User: The target is a MoaD/ThiS family protein from Solirubrobacterales bacterium, possibly just one domain, and the binder is an antibody Fv. How does the starting design sit?

Target: MEVRIRLGSGIARFAKAPMLRLELPAGATVDDVYERLAAGHPELAPALRSALPVLRGVHVERGRQLAHGDEVALLAPVAGG

Starting design: VH: QVQLQQSGAELVKPGASVKLSCKASGYTSDDSFYYWVKQRPGQGLEWIGEIYTYDDETNFNEKFKSKATLTVDKSSSTAYMQLSSLTSEDSAVYYCTRVDWDTYWGQGTLVTVSA VL: DIQMTQSPASLSVSVGETVTITCRASENIGKSLAWYQQKQGKSPQLLVYAASNLADGVPSRFSGSGSGTQYSLKINSLQSEDFGSYYCQHKDEDGETFGGGTKLEIK

Structure prediction before any mutation:
Amino acid sequence: MEVRIRLGSGIARFAKAPMLRLELPAGATVDDVYERLAAGHPELAPALRSALPVLRGVHVERGRQLAHGDEVALLAPVAGG
Amino acid sequence: QVQLQQSGAELVKPGASVKLSCKASGYTSDDSFYYWVKQRPGQGLEWIGEIYTYDDETNFNEKFKSKATLTVDKSSSTAYMQLSSLTSEDSAVYYCTRVDWDTYWGQGTLVTVSA
Amino acid sequence: DIQMTQSPASLSVSVGETVTITCRASENIGKSLAWYQQKQGKSPQLLVYAASNLADGVPSRFSGSGSGTQYSLKINSLQSEDFGSYYCQHKDEDGETFGGGTKLEIK
Repeated sequence: MEVRIRLGSGIARFAKAPMLRLELPAGATVDDVYERLAAGHPELAPALRSALPVLRGVHVERGRQLAHGDEVALLAPVAGG
Repeated sequence: QVQLQQSGAELVKPGASVKLSCKASGYTSDDSFYYWVKQRPGQGLEWIGEIYTYDDETNFNEKFKSKATLTVDKSSSTAYMQLSSLTSEDSAVYYCTRVDWDTYWGQGTLVTVSA
Repeated sequence: DIQMTQSPASLSVSVGETVTITCRASENIGKSLAWYQQKQGKSPQLLVYAASNLADGVPSRFSGSGSGTQYSLKINSLQSEDFGSYYCQHKDEDGETFGGGTKLEIK
């Protein structure tokens, strides 16, 4: 199944890409997205440690199961004001 | 499908400036990185620098920091590179590249600097 | 500054042969290495990313390998459409560096 990844601006500059496509096994979770990104985009590793996953505008747990065509945003945490 | 159309060949005099364009079509309005690559005749590829359309932030190869200026016009989906103080060393084909979901390359623009 | 040393600079080979091109980085680059193909008069095209992953649509006769400072691109059973130039590329937060290129010519 294909999942689309949109990278927040602070993360995108590590990949020099604002968005990525991933091919994942059926039943894959958000955690599998992190593993696949680390393997396919090793330059992202520093940014991935603190990245927050968002699906359809809502923060989701890493155990969240994904479906074909889902778009996951990975955002840098904002420092508290 | 995204397609990149670069501006036509340029013949310019030493000391002048030239502004190259790279128009994207067939894409959504998503933000992207544009980067530019220089290739002198019979030689390899050199990365010049990049611009992120989200915030117009640029990053350059140190060799090109004083040579190249990168801008983007989001309303026309066109990236620009201006090369200043041209010398014969600037004679090359210049490629633009756009990265969104995929990486796309323009067809290249030949710049010839001749007295 | 990371430097990429690519070898050989050129090869003259026949269709059906197997070719290996190497790229050495001046320091450990953690598999952050891509391979590009450039055919005469055309723009470069991505073949391999993250050292060993084939880009979409790339034939399986291409394979990448390596880690640390040493990386290779292998082309099994060379086809007529494979002639052209090949470049390795490293990128990181600070920028991008291309290798010097390998020109693959028909014998």

Expert: Every structure and binding outcome here comes from computation, not experiment. Numbering runs sequentially along each chain.

Heavy-chain F33 lies against the target's A12, R13 and K16 to P18, while heavy-chain W101 covers a target strand. Acidic heavy-chain residues form salt bridges to the target: D30 to R6, E50 to K16, D55 and E57 to R13, and D102 to R21. The light chain meets the target around F14 to K16 and G40 to E43.

User: The first step is heavy-chain E50R + D100G. E50 pairs with the target's K16, and D100 only grazes its P18 and M19. What happens?

Expert: Predicted affinity falls sharply, and no reliable pose emerges. Arginine probably repels the lysine that glutamate attracts, though glycine could also loosen CDR-H3. The starting design remains the incumbent.

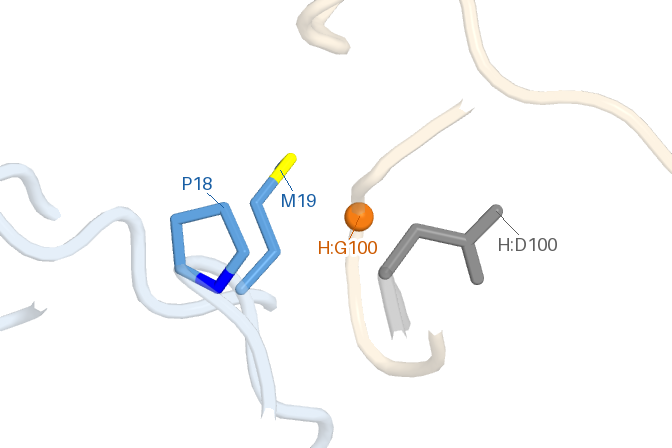
Heavy-chain D100G beside the target's P18 and M19, with the old side chain gray, the new one orange and target residues blue. These views use one predicted model apiece and draw its polar contacts as dashes; the description keeps to bonds found in a majority of the models.

User: What about heavy-chain W101I + light-chain N53W? W101 rests on the target's R4, M19, L20 and R21, while N53 skims its A39 and G40.

Expert: The modelled interface improves, making this the incumbent. I101 keeps all four strand contacts, and W53 lies against the target's R36 and G40. The broad ring plausibly buries surface that asparagine leaves exposed, but neither replacement can take sole credit.

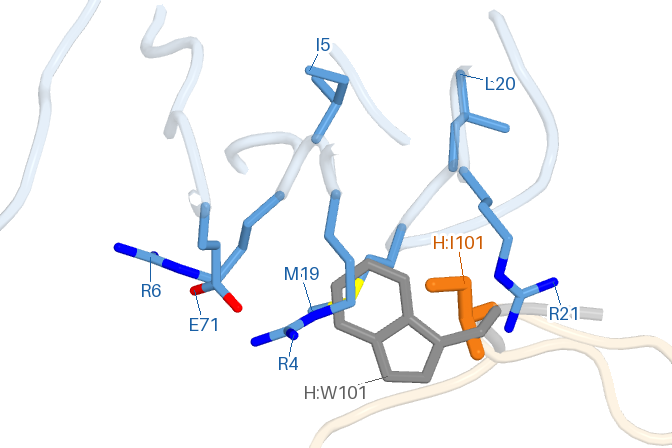
Heavy-chain W101I with the target's R4, R6 and M19 to R21.

User: Next is heavy-chain I101M + D102W, changing that isoleucine and the aspartate paired with the target's R21.

Expert: It ranks lower and is dropped. M101 misses the target's L20, and W102 leans on R21 without a salt bridge. Either poorer packing or the lost charge pair could be responsible.

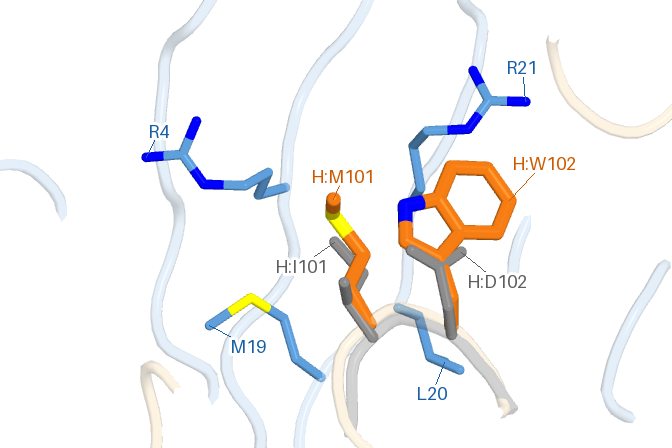
Heavy-chain I101M + D102W against the target's R4, M19, L20 and R21.

User: And heavy-chain Y54L + I101A? Y54 touches the target's S9, and I101 has its four strand contacts.

Expert: A predicted loss, so the incumbent stays. L54 hardly reaches the target's S9, and A101 retains only M19. Both smaller side chains probably leave surface uncovered.

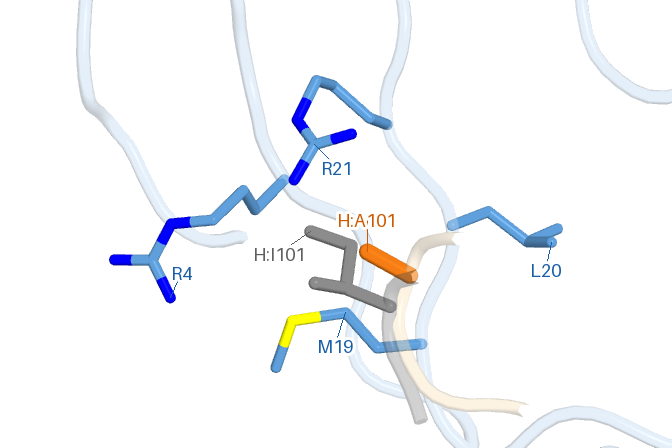
Heavy-chain I101A facing the target's R4, M19, L20 and R21.

User: Heavy-chain Y52 sits against the target's S9, A12 and R13. How does Y52R fare?

Expert: It comes out far behind in the prediction, without a dependable pose, and is discarded. The likely trouble is losing a ring that fits against the helix while adding positive charge beside the target's R13.

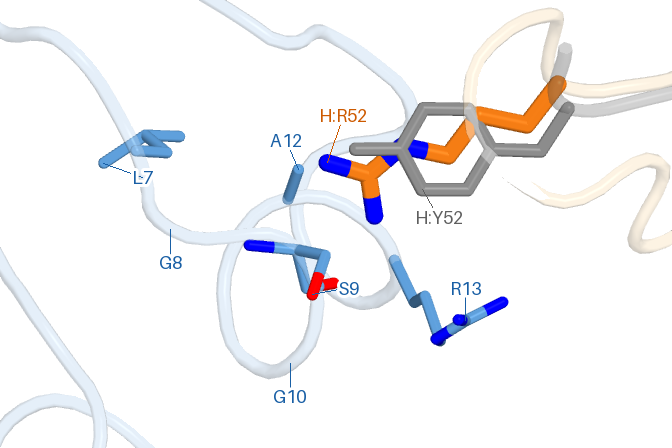
Heavy-chain Y52R, laid onto the earlier design's pose, near the target's S9, A12 and R13.

User: Now take heavy-chain I101W + light-chain E93L. I101 covers the strand, and E93 makes a backbone hydrogen bond with the target's K16.

Expert: Predicted affinity is about the same, and the incumbent holds. W101 additionally reaches the target's I5 and R6, while L93 keeps the hydrogen bond and contacts R13 and F14. Heavy-chain D30 also regains its salt bridge to the target's R6. These extra contacts do not explain the flat result.

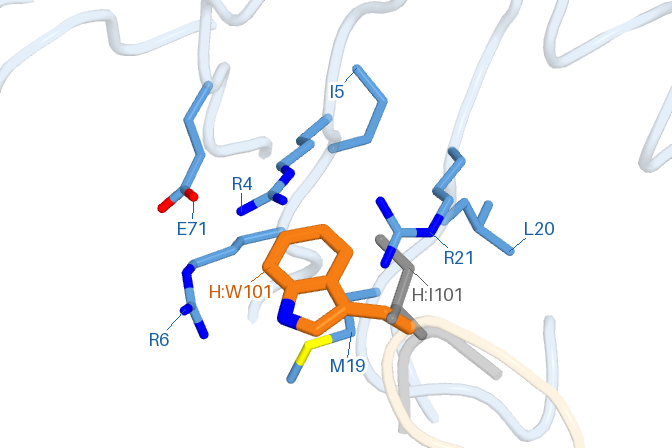
Heavy-chain I101W with the target's R4 to R6 and M19 to R21.

User: What does heavy-chain D31T do? D31 just brushes the target's P18.

Expert: The ranking hardly moves, so it is not kept. Threonine is equally distant, suggesting that neither side chain contributes much.

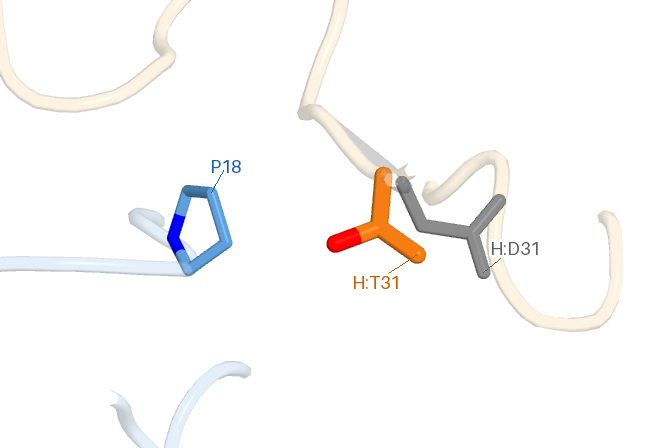
Heavy-chain D31T near the target's P18.

User: Suppose the step is light-chain E93Y alone, at the residue whose backbone bonds to the target's K16.

Expert: Predicted affinity rises, and this becomes the incumbent. Y93 preserves that bond and settles against the target's R13 and F14, while light-chain E96 gains contact with the target's K16. An aromatic ring likely suits both the arginine's flat end and the phenylalanine.

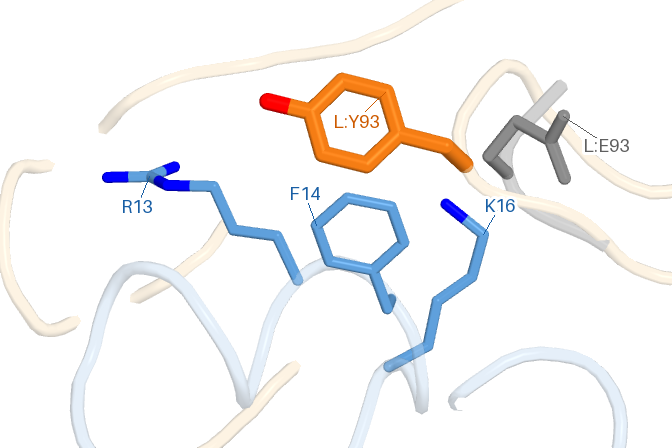
Light-chain E93Y beside the target's R13, F14 and K16.

User: Then comes light-chain S32Y + Y49H. S32 hydrogen-bonds to the target's E43, and Y49, a framework residue, rests on its G40.

Expert: The modelled interface deteriorates, and the pair is set aside. Y32 packs against the target's P42 and E43 and bonds to their backbone, while H49 merely grazes H41. New contacts appear elsewhere, but heavy-chain F33 loses the target's P18, heavy-chain Y52 its A12, and light-chain K91 the bond to its A15. The bulky tyrosine may shift the whole binder.

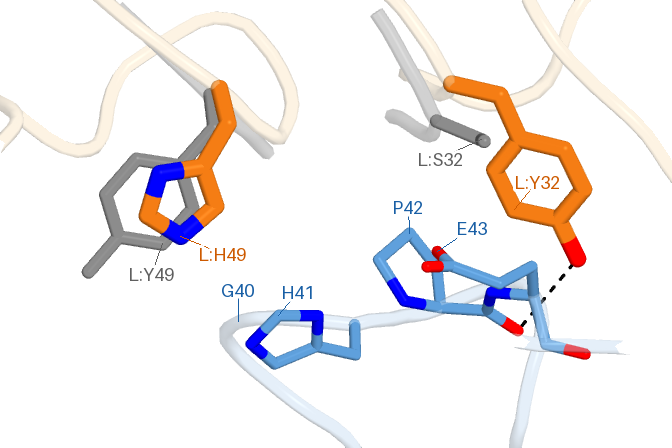
Light-chain S32Y + Y49H along the target's G40 to E43.

User: What if that serine, bonded to the target's E43, gets the replacement light-chain S32N alone?

Expert: This ranks lower than the incumbent, which stays. N32 still bonds to the target's E43, but the target's P18, A12 and G40 lose contact with heavy-chain F33, heavy-chain Y52 and light-chain Y49, respectively. Even slightly more bulk seems to disturb the seating.

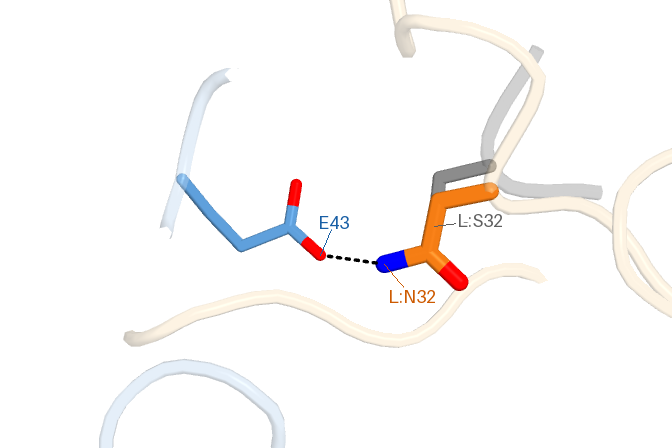
Light-chain S32N by the target's E43, with the old binder laid onto the new pose.

User: And light-chain S32G, removing the side chain that reaches the target's E43?

Expert: Another predicted loss, so serine stays. The hydrogen bond disappears, and despite some new contacts, light-chain Y49 and A50 come off the target's G40. Taken together, these variants suggest that the position needs both small size and a hydrogen-bonding group.

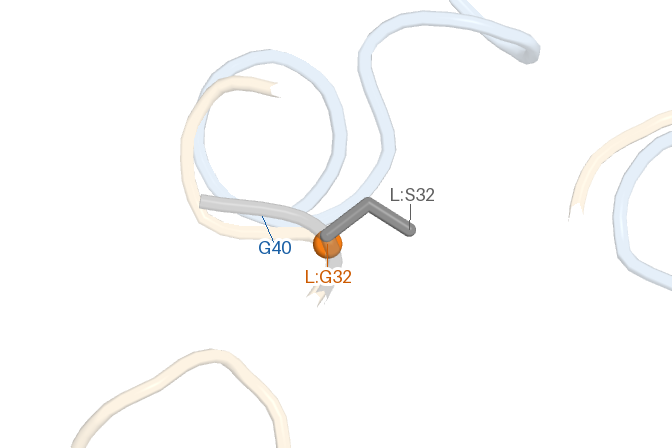
Light-chain S32G near the target's G40, with the old binder laid onto the new pose.

User: How about heavy-chain E50W, at the salt bridge to the target's K16?

Expert: It ranks far lower and is rejected. W50 still touches the lysine but cannot pair with its charge. Light-chain S32 and K91 also lose hydrogen bonds, though heavy-chain Y35 gains one. Since both replacements of E50 accompany large predicted losses, the acid probably anchors this loop.

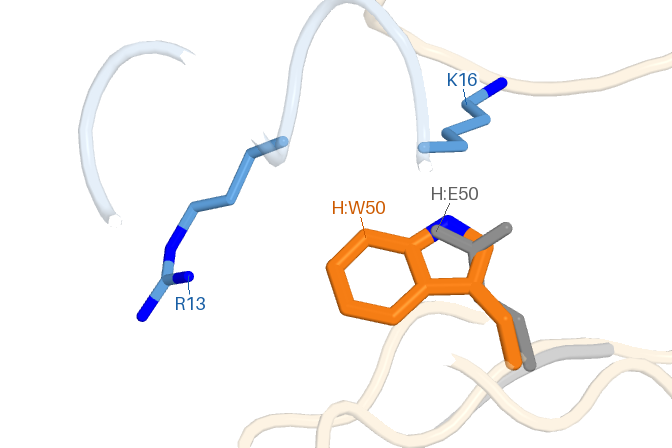
Heavy-chain E50W beside the target's R13 and K16.

User: The next step is heavy-chain I101W + light-chain E96Q. I101 lies on the target's strand, and E96 against its K16.

Expert: The prediction comes out roughly level, leaving the incumbent in place. W101 again extends to the target's I5 and R6, while Q96 nearly loses K16. The effects may cancel, or both may be small.

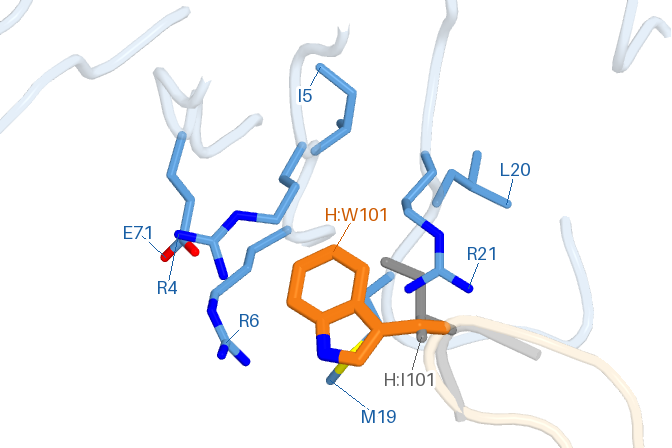
Heavy-chain I101W among the target's R4 to R6 and M19 to R21.

User: What follows from heavy-chain D100F + light-chain Y49H? D100 has only glancing contact with the target's A17 to M19, and Y49 rests on its G40.

Expert: The pair comes out ahead in the prediction and becomes the incumbent. F100 lies against the target's P18 and M19, forming a backbone-to-backbone hydrogen bond with M19, and H49 bonds to the backbone of the target's G40. Phenylalanine plausibly suits that nonpolar patch better than aspartate. Y49H also features in an earlier predicted loss, but is never tried alone, so its share is unclear.

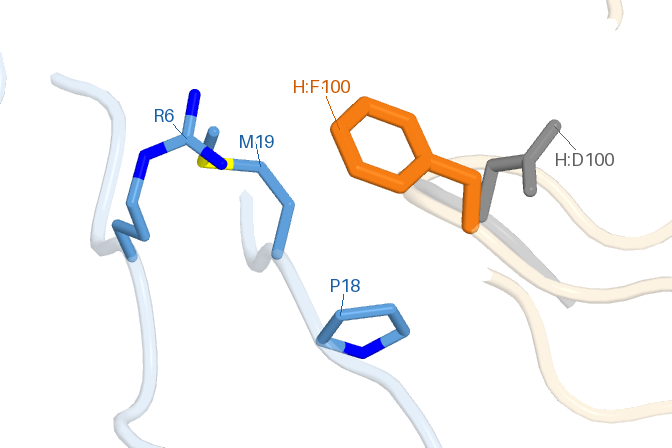
Heavy-chain D100F with the target's R6, P18 and M19.

User: Light-chain Y93 touches the target's R13 and F14 and bonds through its backbone to K16. What about Y93D?

Expert: Predicted affinity falls, so tyrosine stays. D93 keeps the backbone bond and the target's F14 but loses R13. Coverage by a ring apparently matters more here than negative charge.

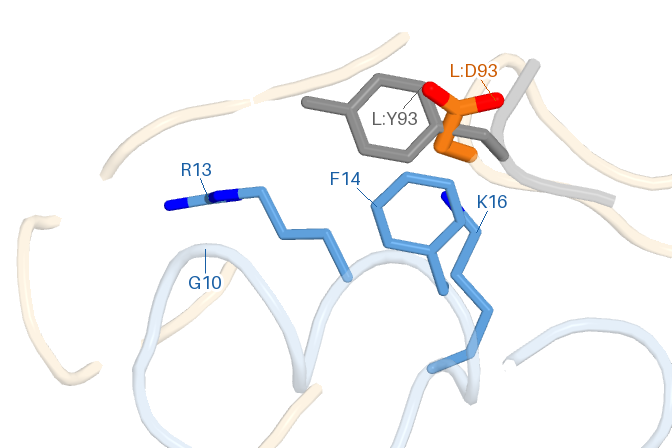
Light-chain Y93D near the target's R13, F14 and K16.

User: Which design is best overall, and what does this target want?

Expert: The best carries heavy-chain D100F + W101I and light-chain Y49H + N53W + E93Y. It ranks far higher than the start, with a confidently predicted interface.

Final design: VH: QVQLQQSGAELVKPGASVKLSCKASGYTSDDSFYYWVKQRPGQGLEWIGEIYTYDDETNFNEKFKSKATLTVDKSSSTAYMQLSSLTSEDSAVYYCTRVFIDTYWGQGTLVTVSA VL: DIQMTQSPASLSVSVGETVTITCRASENIGKSLAWYQQKQGKSPQLLVHAASWLADGVPSRFSGSGSGTQYSLKINSLQSEDFGSYYCQHKDYDGETFGGGTKLEIK

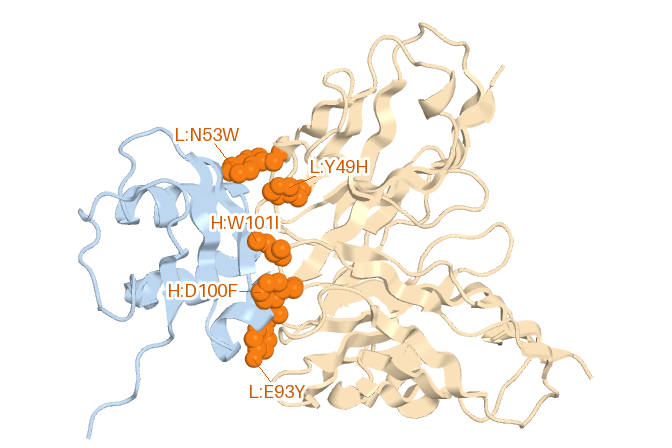
The whole final complex, with the target pale blue, the binder pale orange and side chains that differ from the start as orange spheres.

The predictions favor an acid at heavy-chain 50 for the target's K16, tyrosine at heavy-chain 52 against its helix, an aromatic ring at light-chain 93 over its R13 and F14, and serine at light-chain 32. Heavy-chain F33, D55 and E57 and the backbone bonds of light-chain K91 and D92 also carry the modelled interface, though they are never varied.

With less certainty, because the replacements come in pairs, they favor phenylalanine at heavy-chain 100, a sizeable hydrophobic residue at 101, aspartate at 102 and tyrosine at 54, along with histidine at light-chain 49 and tryptophan at light-chain 53 near the target's G40.

They argue against positive charge facing the target's R13 or K16, giving up the salt bridge to that lysine, shrinking side chains that cover the target, and enlarging or removing the serine at light-chain 32.